# Editing a minibinder against ribosomal protein bL9

The target is bL9, a protein of the bacterial large ribosomal subunit. Its site combines a charged helical surface with neighbouring loops and exposed hydrophobic side chains.

Target sequence: MKNQLLLLDDVDGVGRSGDIVSVKPGFARNFLFPQKKAIIAEKHLVRLQERLKEERTKKAVTDKKDAVALAKELVGKVLKTQVKIDAEGHMYGSVSAQDVVGFFKDQLNIVLDRRNVILPKGIKKIGVHEVELKLKEGVPAKITIEIAPEEKTGG

Starting 77-residue minibinder: SKEERMERLEILRSELQERKEELEKEKEKYLQEIVNAEDDEDLDKAISKFLKVKESLRILEGIEARIEVLIEKLEQQ

Predicted complex (target, then binder):
């Protein structure tokens, strides 16, 4: 039998609300159904699917406008951090995409997802860096990050 | 005072969680009405209620996230 599901919510890696998907039975049983994220697709649910797609479309328009506004707001803004360096000026680690998400939350009160930050390799050098973002609906943005050597305290 | 602000935030968080639980119960109720609807009018009404609850939940979750950030920052002071 066909085991197709109607998504009631966006599910990462699976689809968006209103999509008809086919997934492994264990994933449906252990994740989608208990969290009420999907139901078995049936013919009488076509109107629900249509409404979910309509709401998804309206949300996408709003999300894109909001993402464009956010991208404009970030112009000229700088995230700042201090890192420890060795005697030769090298960072002991790197600034990762998750670190950047933290900087947005702590310094700008903006909540982003790790996937919004396009940083495949962590930043390993001090200085000023531009980091690319992919906001909702694929809207591109950039943020400037200033990485400075940590000031020694005491003395 | 920091203690008074923390108490207010915790009360608000608790009230939002309670409302969120109520909306989740309503969401399930309307989903069952969608699944069990016998005509198009009942179906359309149930769908509208379900989508309204989904939107209300989305809004509450956003407010909850902001409250969690404020609590975290206050604890760091």
């Amino acid at each position: 039998m066909k085991n197709q599901l109607l998504l009631l919510d966006d599910v990462d890696g699976v689809g968006r609300s209103g999509d008809i998907v086919s997934v492994k039975p264990g994933f449906a049983r252990n994740f989608l159904f208990p969290q009420k994220k999907a139901i078995i697709a049936e013919k009488h649910l076509v109107r629900l699917q249509e409404r979910l797609k309509e709401e998804r479309t309206k949300k996408a328009v709003t999300d894109k406008k909001d993402a464009v506004a956010l991208a404009k707001e970030l112009v000229g803004k700088v995230l700042k951090t201090q890192v420890k360096i060795d005697a030769e000026g090298h960072m002991y680690g790197s600034v990762s995409a998750q670190d950047v998400v933290g900087f947005f939350k702590d310094q700008l009160n903006i909540v982003l997802d790790r996937r919004n930050v396009i940083l495949p390799k962590g930043i390993k050098k001090i200085g000023v860096h531009e980091v690319e973002l992919k906001l909702k609906e694929g809207v591109p943005a950039k943020i400037t990050i200033e990485i400075a050597p940590e000031e020694k305290t005491g003395g | 005072s920091k203690e008074e602000r923390m108490e207010r935030l915790e009360i608000l968080r608790s009230e939002l969680q309670e409302r969120k639980e109520e909306l989740e119960k309503e969401k399930e109720k309307y989903l069952q009405e969608i699944v069990n609807a016998e005509d198009d009018e009942d179906l359309d009404k149930a769908i509208s209620k379900f989508l309204k609850v989904k939107e209300s939940l989305r809004i509450l979750e956003g407010i909850e996230a902001r409250i969690e950030v404020l609590i975290e920052k206050l604890e760091q002071q």

Binder helix 1 meets target residues including K36, H44 and L48, while helix 2 runs past the target's R47 and R51 to reach K105. Every edit is made in the binder. All structures and outcomes here come from computed predictions, with no affinity measured.

## Step 1

Q: What do I47T and K54A do to the starting design?

A: They bring a large predicted loss, with no reliable binding mode. In helix 2, I47 rests against target R47, L48 and R51, while K54 bonds to target D9 and the L8 backbone. Threonine offers less hydrophobic surface, and alanine can make neither bond.

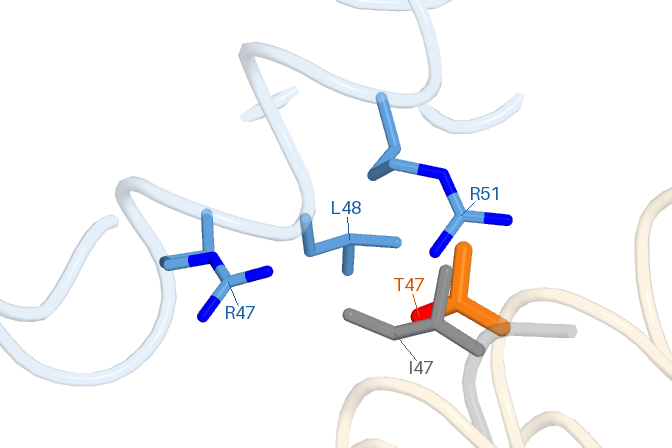
I47T beside target R47, L48 and R51, with the old side chain gray, the new one orange and target residues blue. The close-ups each come from a single predicted structure, whose polar contacts are dashed; the text follows the consensus of the predictions, so the two can differ.

## Step 2

Q: How do E28Q, F50V and R58K fare?

A: The variant is predicted to bind far worse, and its placement is uncertain. Glutamine gives up E28's salt bridge to target K36, and valine shrinks the side chain covering target L8 and L48. Lysine keeps the charge beside target K59.

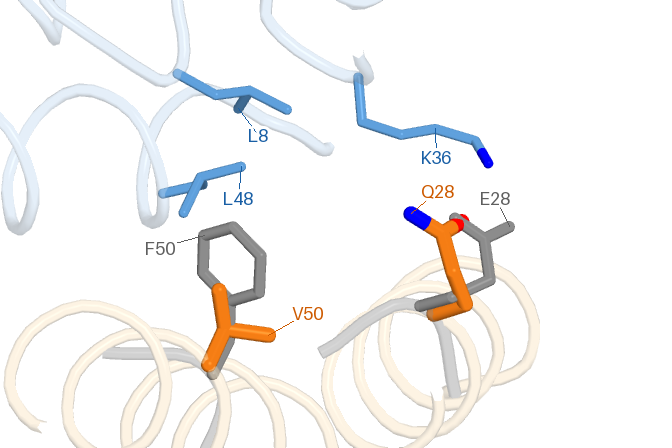
E28Q and F50V overlaid on the earlier pose, with target L8, K36 and L48.

## Step 3

Q: What about L43V with E72V?

A: These are expected to reduce affinity sharply, leaving no trustworthy pose. Valine may be too short to reach target R47 as L43 does, and it cannot replace E72's salt bridge to target K105.

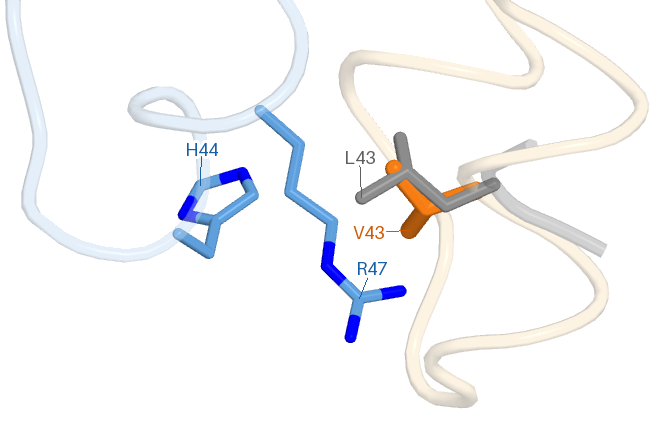
L43V near target H44 and R47.

## Step 4

Q: What follows from I34F, I47V and R58E?

A: A large predicted loss follows, without a dependable pose. I34 and I47 both touch target L48, so enlarging one and trimming the other may spoil the fit. R58E also reverses the charge beside target K59.

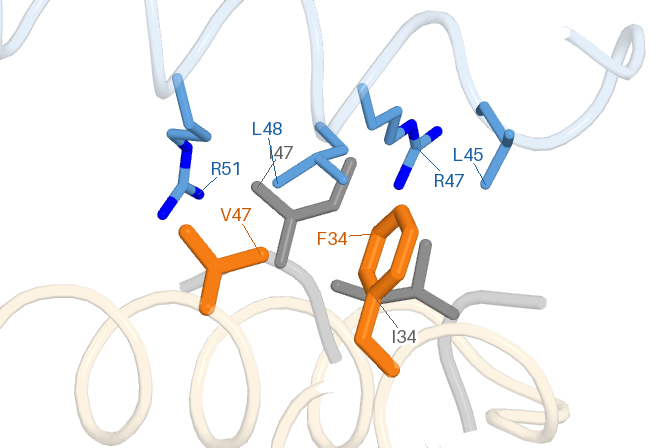
I34F and I47V with target L45, R47, L48 and R51.

## Step 5

Q: What happens with L51Y and V69F?

A: Predicted binding is much worse, and the complex is ill-defined. L51 lies against target R51 and E55, and V69 against target K105. Either new ring could crowd its neighbours.

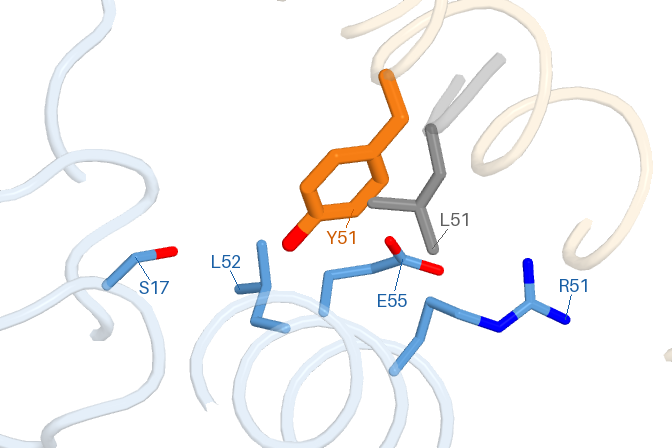
L51Y among target S17, R51, L52 and E55.

## Step 6

Q: How do E28L, F50V and R58Q compare?

A: They are expected to reduce affinity greatly, with no credible docking. As in step 2, the charge facing target K36 and the ring covering target L8 and L48 disappear together, so neither can be blamed alone. Position 58 also becomes neutral.

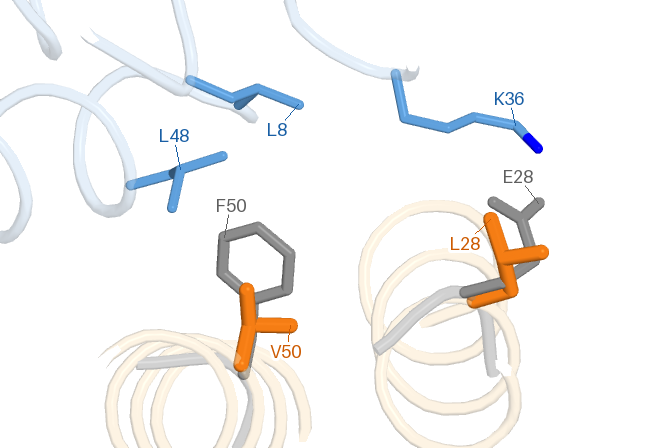
E28L and F50V overlaid on the earlier pose, with target L8, K36 and L48.

## Step 7

Q: What do V35Q and V69W change?

A: Predicted binding is about level, so the start remains the running best. W69 hydrogen-bonds to the target K105 backbone and touches N109, but binder E72 and K73 lose their bonds to those residues. Q35 only grazes target I39 and H44, losing V35's backbone hydrogen bond to H44, and the E55 residues of binder and target draw close. The new contacts may simply offset these costs.

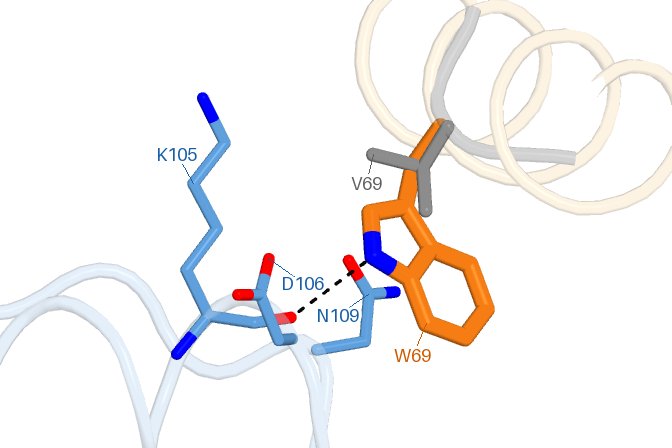
V69W with target K105, D106 and N109.

## Step 8

Q: And V35Q with L43M and V69L?

A: This is a predicted gain, and all three edits enter the running best. Flexible M43 keeps the contact with target R47 and adds H44, while L69 extends from target K105 to N109. Q35 retains the backbone hydrogen bond to H44, and binder D40 now touches R47. Modestly longer nonpolar side chains plausibly fill the interface better, though no edit is isolated.

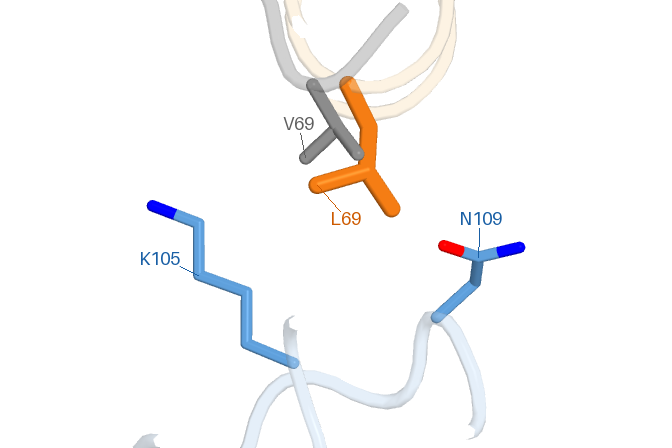
V69L beside target K105 and N109.

## Step 9

Q: How does the running best respond to D44S and S48E?

A: It is predicted to bind far worse, with no settled pose. Serine removes D44's salt bridge to target R47. Glutamate could in principle pair with target R51, but may be too long where S48 makes its hydrogen bond.

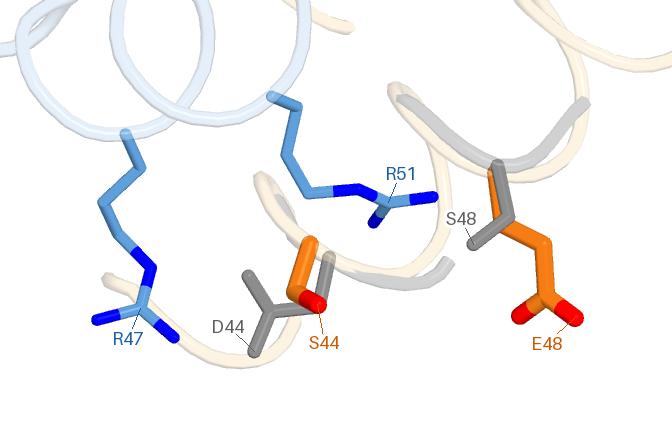
D44S and S48E overlaid on the earlier pose, with target R47 and R51.

## Step 10

Q: What comes of M43G and E72D?

A: The predicted loss is large and the pose unreliable. Glycine removes the side chain touching target H44 and R47 and may loosen helix 2. Aspartate keeps E72's charge but has less reach toward target K105.

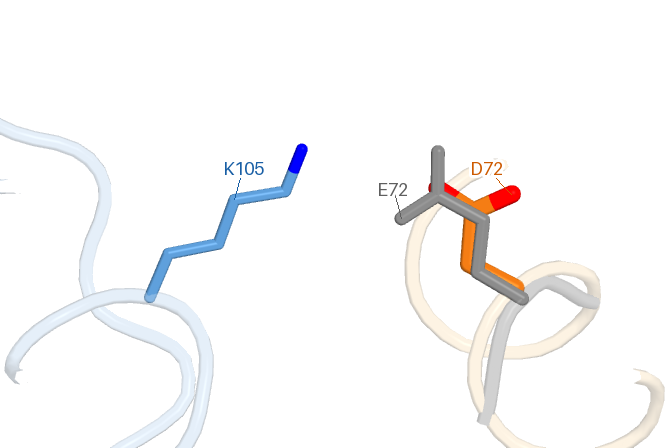
E72D overlaid on the earlier pose, with target K105.

## Step 11

Q: What is the effect of D40E and D44Q?

A: They are expected to reduce affinity steeply, with no convincing complex. Both aspartates contact target R47. Glutamine cannot form D44's salt bridge, and a longer acid at 40 apparently does not compensate.

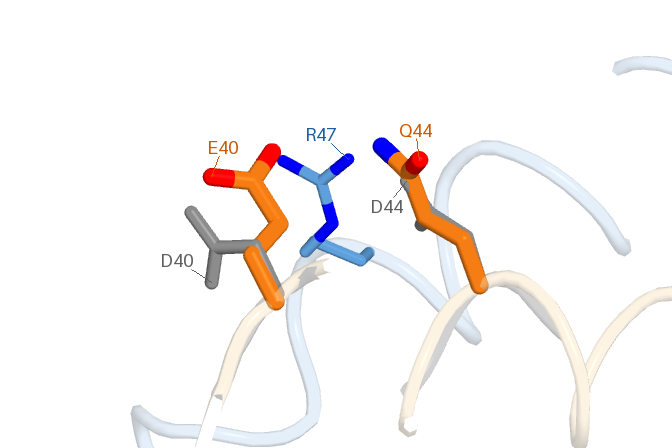
D44Q and D40E overlaid on the earlier pose, with target R47.

## Step 12

Q: Where do E28D, D40Y and K54F lead?

A: They lead to a large predicted loss and an uncertain pose. The acid facing target K36 shortens, and the one beside target R47 becomes a bulky ring. Phenylalanine cannot reproduce K54's bonds to target D9 and the L8 backbone.

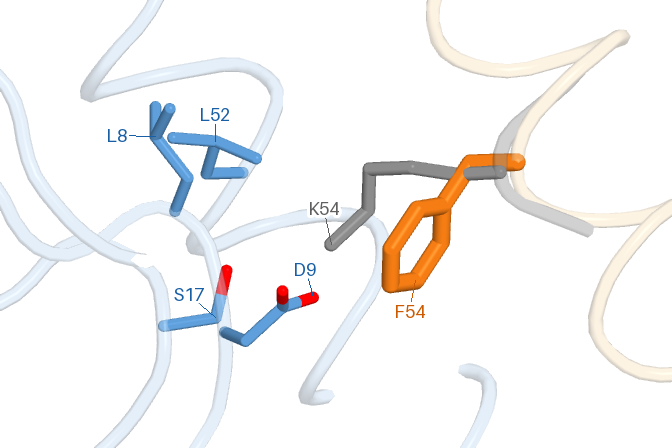
K54F overlaid on the earlier pose, with target L8, D9, S17 and L52.

## Step 13

Q: How do E28Q, D40R and I47N perform?

A: This variant is predicted to bind much worse and cannot be placed reliably. It loses the charge pairing with target K36, sets a like charge beside target R47, and puts a polar amide against target L48. Any of these could contribute.

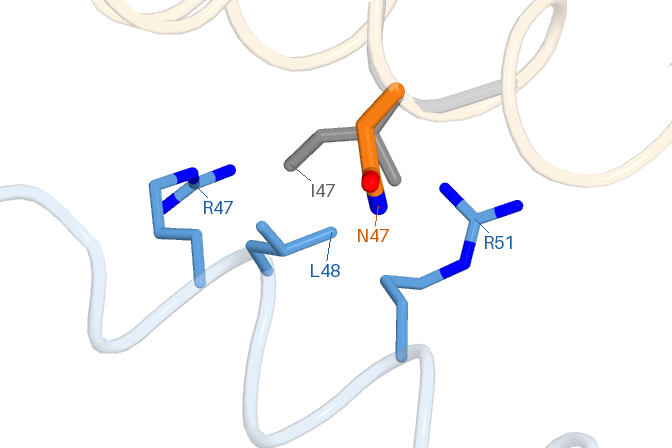
I47N overlaid on the earlier pose, with target R47, L48 and R51.

## Step 14

Q: What do I34V, L51F and R58Q do?

A: They give a large predicted loss, and the binder shifts. F51 meets target L6 and G18 instead of R51 and E55, while V34 leaves target L48 and just brushes I39. Q58 has no lasting contact in place of target K59, and binder K27 loses its salt bridge to target D9. The ring may fit poorly in the original pose.

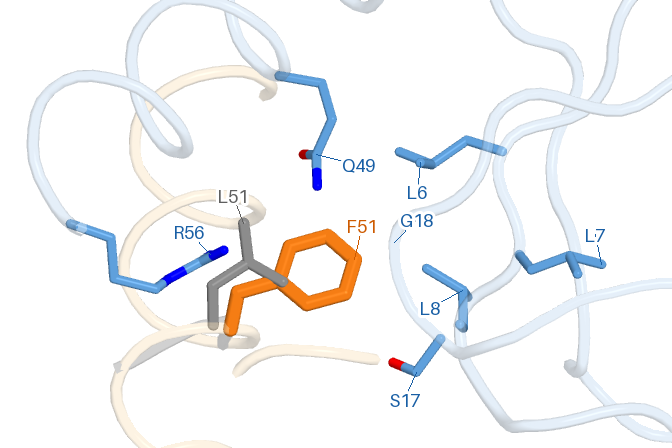
L51F, with the old binder overlaid on the new pose, near target L6, L8, S17 and G18.

## Step 15

Q: What about D44S with R58S?

A: The pair is expected to reduce affinity markedly, leaving the pose in doubt. Serine forfeits the salt bridge to target R47 and probably the reach to target K59. Steps 9 and 11 also remove D44, suggesting that it matters, though it never changes alone.

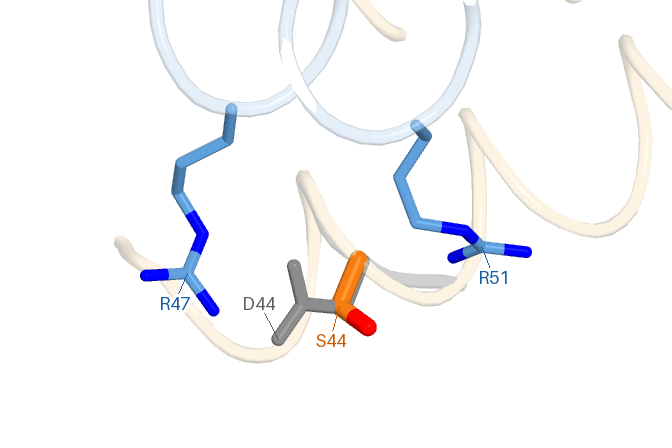
D44S overlaid on the earlier pose, with target R47 and R51.

## Step 16

Q: What happens with I34V and E72Y?

A: The design is predicted to bind better and becomes the running best. V34 keeps the contact with target L48, so this edit alone is unlikely to explain step 14. Y72 trades the salt bridge to target K105 for contact with K105 and D106, plus a hydrogen bond to D106. Tyrosine's broad ring and hydroxyl may supply what valine and aspartate could not, though I34V may share the credit.

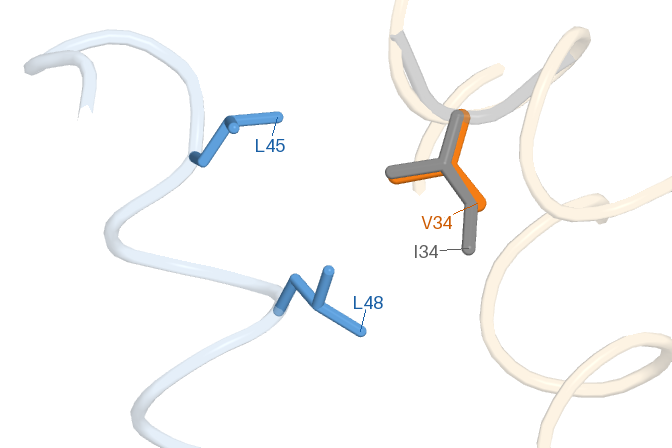
I34V beside target L45 and L48.

## What the predictions favor

The overall best carries I34V, V35Q, L43M, V69L and E72Y. It shows a large predicted gain over the start, with a confidently modelled interface.

Final sequence: SKEERMERLEILRSELQERKEELEKEKEKYLQEVQNAEDDEDMDKAISKFLKVKESLRILEGIEARIELLIYKLEQQ

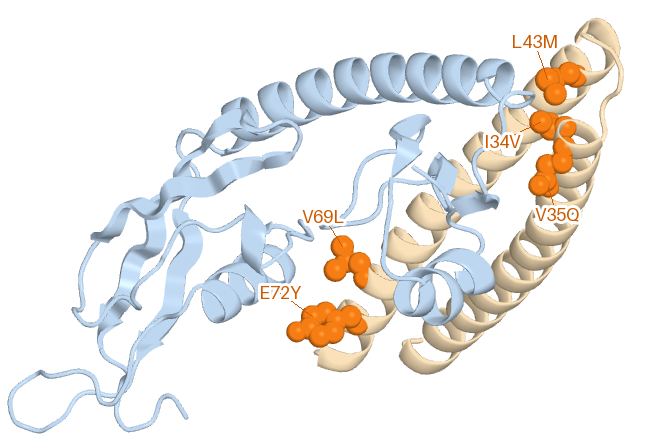
The whole final complex, with the target pale blue, the binder pale orange and side chains that differ from the start as orange spheres.

Because edits always come in groups, preferences at single positions are inferences. The predictions favor a hydrophobic centre, with binder L31, V34, I47 and F50 covering target L8, I39 and L48. Beside it, M43 suits target H44 and R47, and L51 suits target R51 and E55.

Around that centre, they favor matched polar partners: binder E28 for target K36, D40 and D44 for R47, S48 for R51, and K54 for D9. Binder R58 stays against target K59. Further along helix 2, leucine at 69, tyrosine at 72 and lysine at 73 engage the target patch around K105, D106 and N109.

The changes to avoid are those recurring in large predicted losses: shrinking I47 or F50, putting a ring at 51, and replacing E28, D40, D44, K54 or R58.